Mutating a minibinder against acylphosphatase

The target was acylphosphatase from Alphaproteobacteria.

Target sequence: MSVRVIVRGHVQGVGFRAWTAATARSYQLSGWVRNRSDGTVEAIFHGDKDDVSAMLEACEDGPLAARVQAIDTETIDSGQIEPGFRQKPTLMTA

Starting binder: HIEEVLALYNYLFYGPLDAGNDEFVEYLRGLNLKILMEEEDYEEFMEVIKERVKSLSPEEREKIKEEIKEDTNDEEKKEFFLELFRKFISQ

Co-folded model of the target and the binder:
């Protein structure tokens, strides 16, 4: 199962990406996480359906100091997701 | 500065140096964070942060500083984190 998420709230500058990578790896998920210049955090989670669900539930809380206000989730095709979980550079949005 | 101290914890214990679950974080979530921020609990939490910073090699410290710089454009936040690193290392 593969999902793309956009996490909104006070979620940048609080170690959200580091926490996401550690937590996703603990669920043996593949994908990546990055900040967007609009203040959101974007991630791809790929793996077992139950583990993806657990990861999404964990994202509702996030790490200490994060204040998650909303999570937009979209199921996607898994064809281009490399094994492992990585942090990516900030996406500059116009 | 309590949010910045919590963020520093996340960088130090979840950053590129360590990818595991942290039972201490689960303990903190089980407690009301408002209660944990009383003076005595804050000092204990700061001691945990200090011990972690001092345990890092110079290379590891630089990796954490780079993660912090990438994570935010807030110059005041960056200066706060870097000042804490200097203070804890120089103790």

Every structure and outcome here was computed, and none has been confirmed by experiment.

1. On this prediction, E70S would make binding much weaker. In helix 4 of the starting binder, E70 hydrogen-bonded to the side chain and backbone of target T90. Serine is probably too short for that reach, and the variant could not be placed reliably on the target.

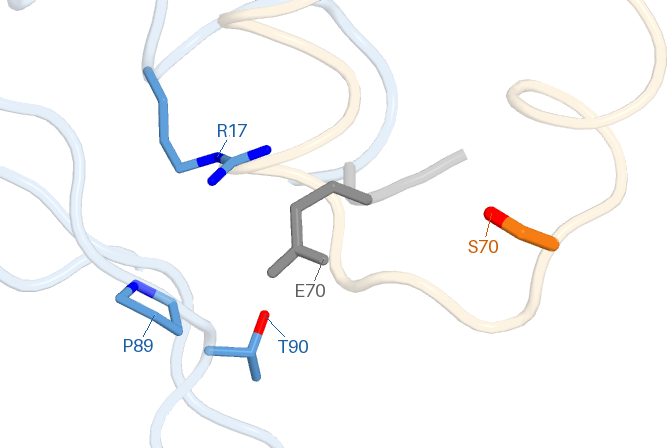
E70S overlaid on the earlier pose near target R17, P89 and T90, with the old side chain gray, the new one orange and target residues blue. In every panel, a dashed line is a polar contact in that particular model; some don't hold up in repeat predictions, and the text doesn't count them.

2. Taken alone, the N32K variant may well bind about as tightly as the current lead, still the starting design. N32, in binder helix 2, had no lasting contact, whereas lysine leaned against target L64. That extra contact brought no clear benefit, and the mutation was not kept.

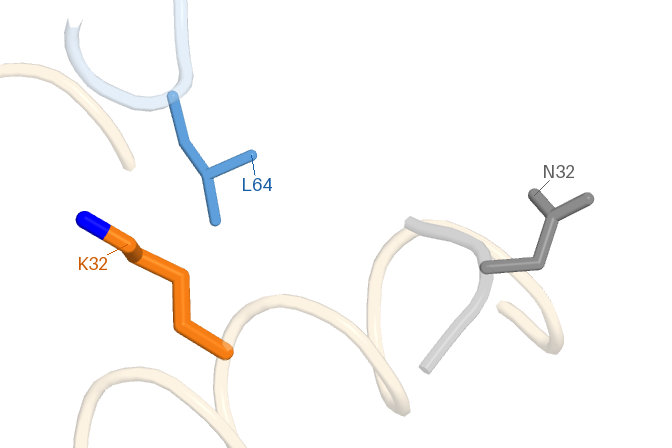
N32K beside target L64, with the old binder overlaid on the new pose.

3. Carrying A7E and E70D, the binder was predicted to be far weaker than the current lead, and its position was uncertain. A7, in helix 1, had rested against target V14, a nonpolar neighbour ill suited to a charge. Aspartate at binder position 70 shortened the side chain that had reached target T90. Either change could have been responsible.

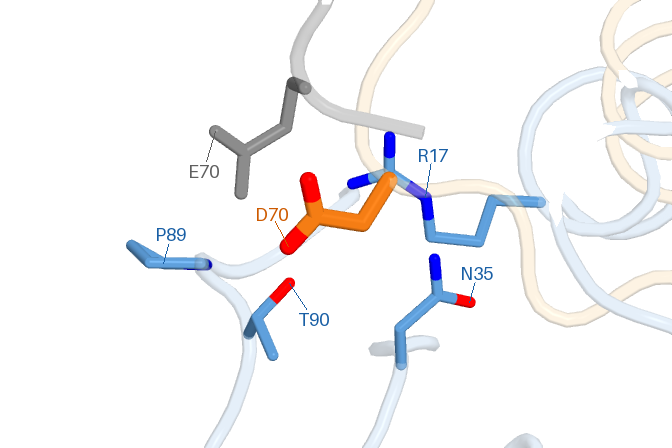
E70D overlaid on the earlier pose near target R17, N35, P89 and T90.

4. With E3F, modelled binding dropped. E3, in binder helix 1, had formed a salt bridge with target R67, which phenylalanine cannot do. That loss may have contributed, though no dependable pose emerged to show it.

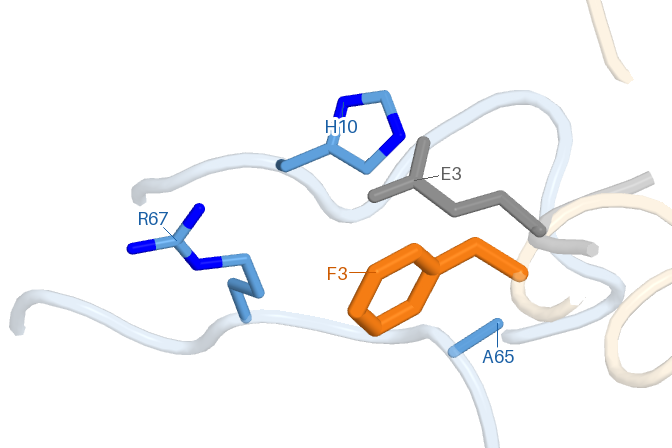
E3F with target H10, A65 and R67.

5. The L28E mutation sharply reduced predicted affinity and left the binding mode unresolved. L28, in binder helix 2, had lain against target L64. A carboxylate there would presumably give up hydrophobic contact and pay a price for shedding water.

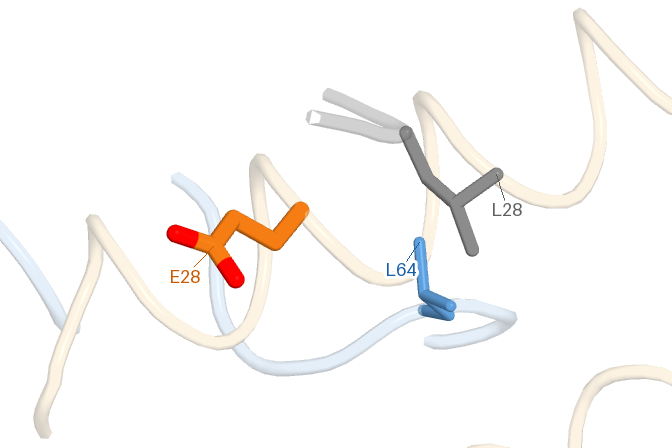
L28E overlaid on the earlier pose beside target L64.

6. Y11W was expected to make binding weaker. Y11, in binder helix 1, had hydrogen-bonded to the backbone of target G13 and G15. Tryptophan lay against those glycines without making the bonds, and binder D71 also lost its hydrogen bond to the backbone of target V14. This loop seemed to need a well-placed polar group more than a larger ring.

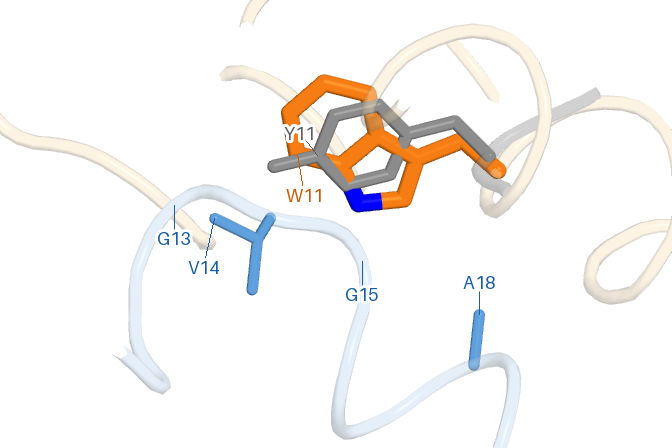
Y11W with target G13, V14, G15 and A18.

7. The variant combining E40I and E70S was predicted to bind far more tightly, and it became the current lead. Binder position 40, in a loop, had no stable contact before or after. Position 70 exchanged its bonds with target T90 for a hydrogen bond to target R17. Elsewhere, binder L17 met target A22, binder V25 met target S26, and binder R29 hydrogen-bonded to target Y27, broadening the hold on the target's helix.

Recall that E70S alone had fared very badly. The serine thus appeared to depend on I40, for reasons the contacts did not reveal. E40I was never tested alone, so the gain belonged to the pair.

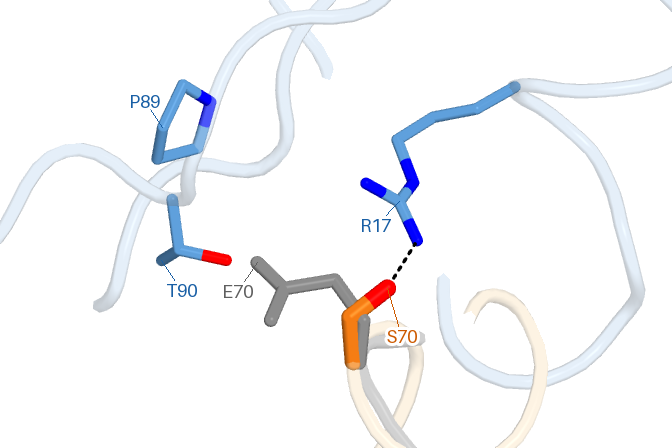
E70S with target R17, P89 and T90.

8. With N73P added, the binder was computed to be much weaker than the current lead, with no trustworthy placement. N73 had made no regular target contact, but it sat in the binder loop just after S70 and D71. Proline restricts the backbone and may have disturbed how those residues were presented.

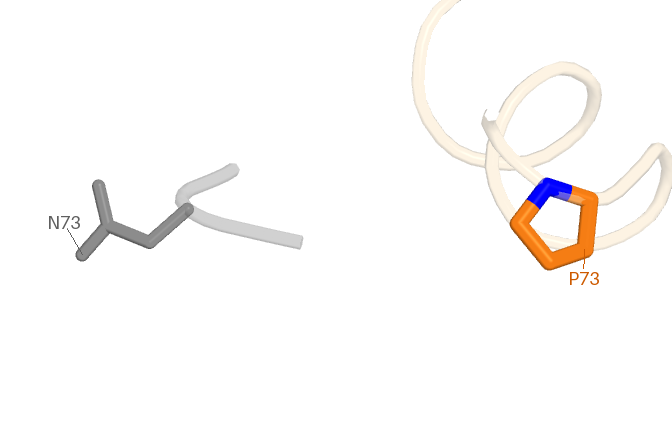
N73P overlaid on the earlier pose, with no target residue close enough to draw.

9. N73P was then paired with F80K, and modelled binding again fell steeply. P73 only grazed target Q12, while position 80, in binder helix 5, stayed off the interface. Binder Y11 lost its bond to the backbone of target G13, binder D71 its packing against that glycine, and binder I35 its contact with target L64. The proline could have sufficed for the decline, so the effect of F80K remained unclear.

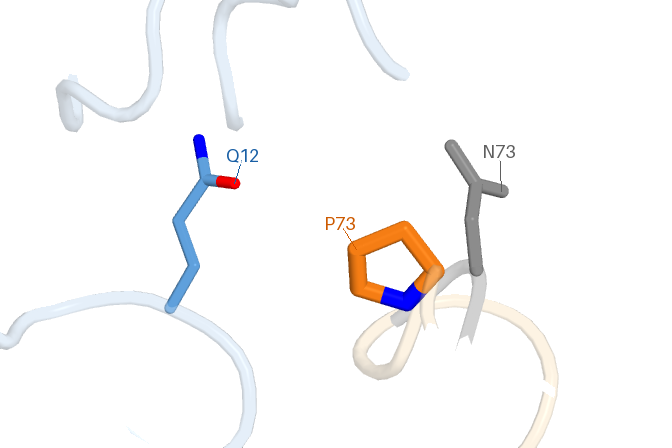
N73P beside target Q12.

10. The R29K mutation enhanced predicted affinity and joined E40I and E70S in the current lead. Like arginine, lysine at this helix 2 position hydrogen-bonded to target Y27. The differences lay elsewhere: binder S70 added a bond from its backbone to target R17, and binder K77 settled against target G13, while binder Y11 gave up its bond to the backbone of target G15. The slimmer side chain may have allowed a better overall fit.

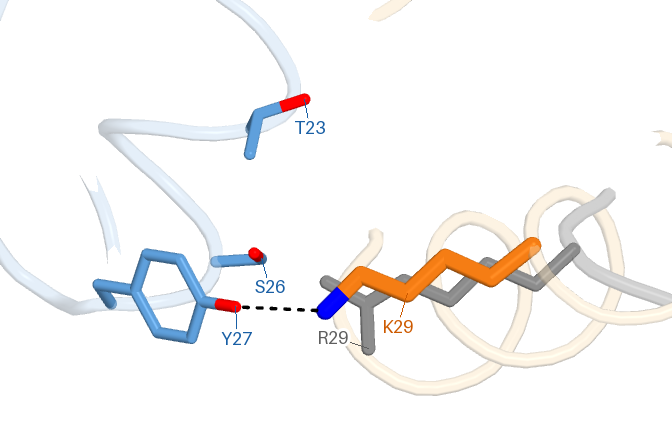
R29K with target T23, S26 and Y27.

11. On this prediction, H1P would weaken binding greatly. The complex could not be modelled with confidence, although the binder's first residue had made no persistent contact with the target. The contacts offered no explanation.

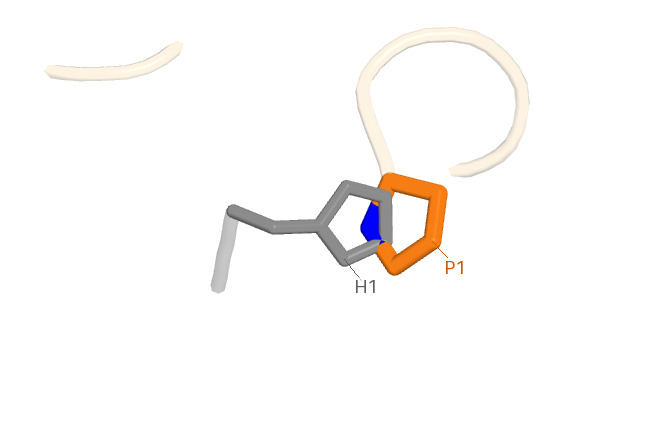
H1P overlaid on the earlier pose, with no target residue in drawing range.

12. Made in this new background, the E3F variant was expected to bind far less tightly than the current lead, and its pose was uncertain. By now binder E3 merely brushed target A65, so a lost salt bridge could not be the whole story. An exposed glutamate may simply suit the start of a helix better than a large hydrophobic ring.

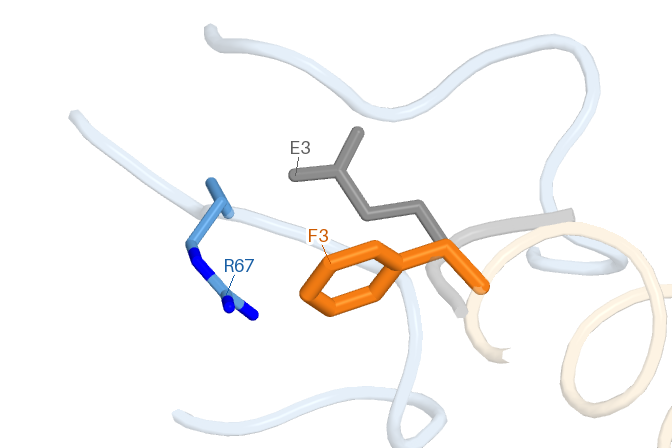
E3F near target R67.

13. Carrying I35E and S70T, the binder was predicted to be much weaker, and it found no convincing position. I35, in helix 2, had touched target L64, and S70 had hydrogen-bonded to target R17. A charge beside the leucine could be costly, as could threonine's extra methyl beside the arginine, but the effects could not be separated.

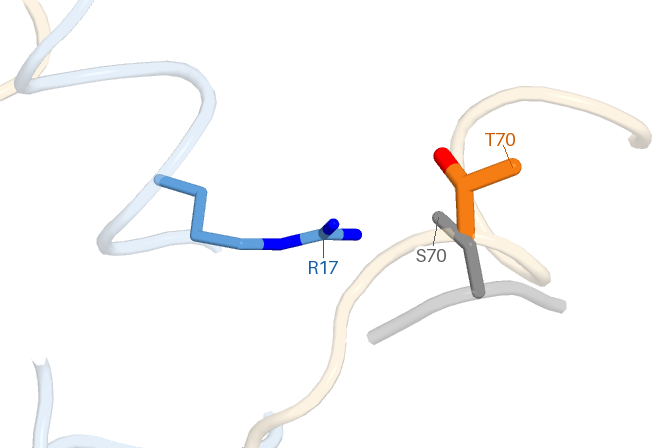
S70T overlaid on the earlier pose beside target R17.

14. With L6E, computed binding dropped heavily and no reliable complex emerged. L6, in binder helix 1, had covered target L64 and A65. As with L28E, the likely problem was a charge on this hydrophobic patch.

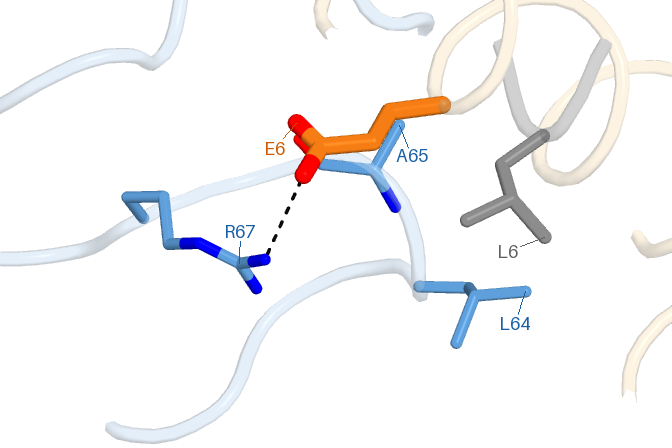
L6E with target L64, A65 and R67.

15. The D18L mutation greatly reduced predicted affinity, leaving the pose in doubt. D18, in the loop between binder helices 1 and 2, had only skimmed target R25. So faint a contact hardly explained the result, though aspartate often helps to hold a turn in shape.

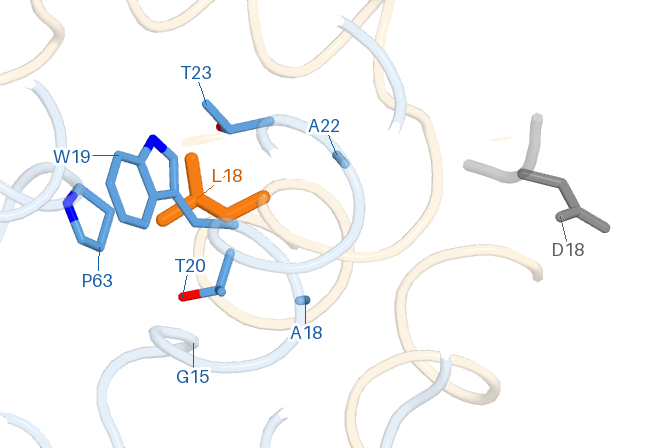
D18L overlaid on the earlier pose near target A18, W19, A22 and T23.

16. Together, E3F and K87E were expected to make binding far weaker. F3 brushed target A65 just as E3 had, and position 87, in binder helix 5, remained out of contact. Binder Y11 lost its bond to target G13 and its contact with target V14, and binder L17 left target A22. E3F had already fared poorly alone, so little could be concluded about K87E.

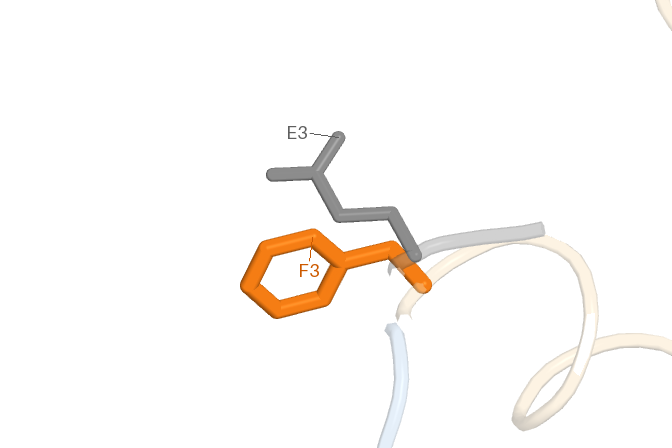
E3F, with no target residue near enough to draw.

17. Taken alone, the S55K variant was predicted to bind much less tightly than the current lead. Neither residue at this position in binder helix 3 engaged the target, yet the pose shifted. Binder L17, D22 and K29 lost their respective contacts with target A22, S26 and Y27. That loosening along the target's helix could account for the decline, but why it happened was unclear.

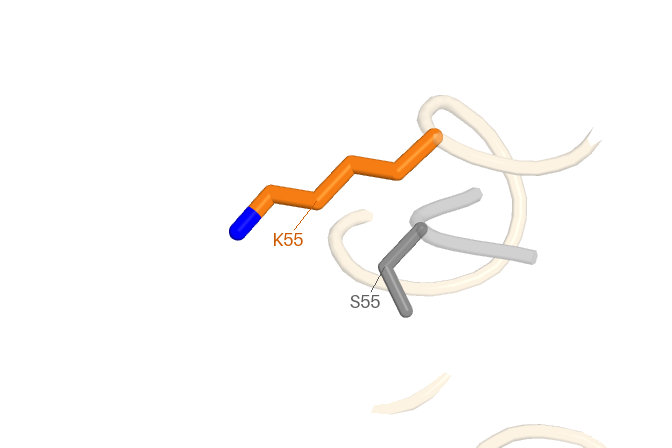
S55K with the old binder overlaid on the new pose and no target residue close enough to draw.

18. Carrying I35S, the binder was computed to be weaker than the current lead. The small, polar serine no longer reached target L64. Binder N32 also left that leucine, binder Y11 left target V14, and binder D22 left target S26. Isoleucine's nonpolar bulk probably helped to seat helix 2.

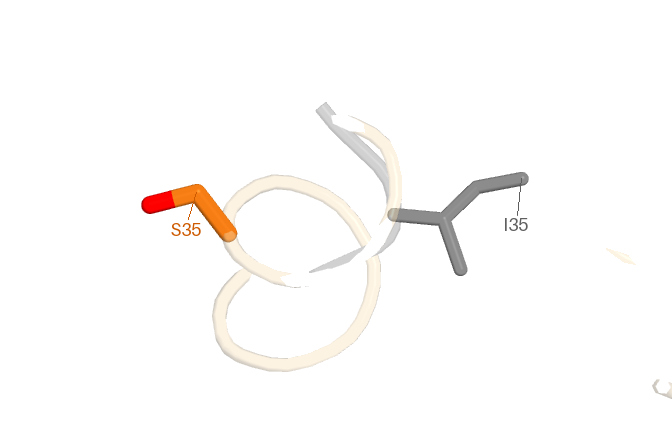
I35S with the old binder overlaid on the new pose and no target residue in drawing range.

The best design overall was variant 10, carrying R29K, E40I and E70S. It had a confidently modelled interface and was predicted to bind far better than the starting design.

Final binder: HIEEVLALYNYLFYGPLDAGNDEFVEYLKGLNLKILMEEIDYEEFMEVIKERVKSLSPEEREKIKEEIKSDTNDEEKKEFFLELFRKFISQ

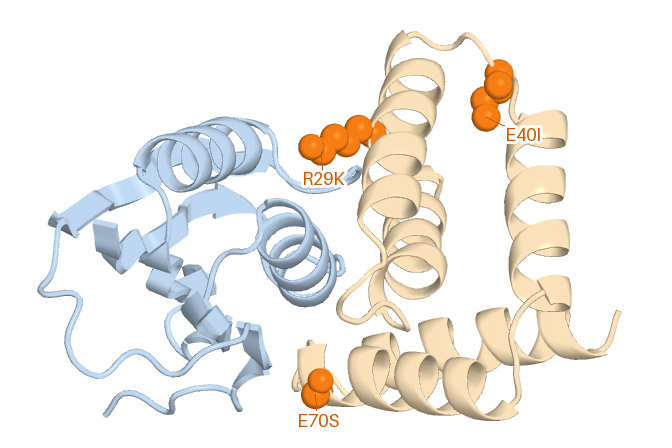
The final complex, with the target pale blue, the binder pale orange and side chains that differ from the start as orange spheres.

So what did this target want? The predictions favored hydrophobic cover around target L64 and A65, supplied by binder L6, Y9, I35 and L36, with L28 also contributing at the start. Binder A7 offered a small nonpolar surface to target V14.

They also favored polar partners for the backbone of the target's G13 to G15 loop, provided by binder N10, Y11, D71 and K77. Target R17 paired with the acidic binder residues E67 and D71 and hydrogen-bonded to S70, a serine favored only alongside I40. Binder D71 also bonded to target N35. Along the target's helix, binder Y14, L17 and V25 gathered around target A22, while lysine was preferred to arginine at binder position 29, facing target Y27.

The predictions argued against charged or small polar replacements for the hydrophobic residues around target L64. In the binder, they also disfavored tryptophan at 11, phenylalanine at 3, leucine at 18, lysine at 55 and proline at 1 or 73. Several of those positions made little or no contact, so distance from the interface did not make a mutation safe.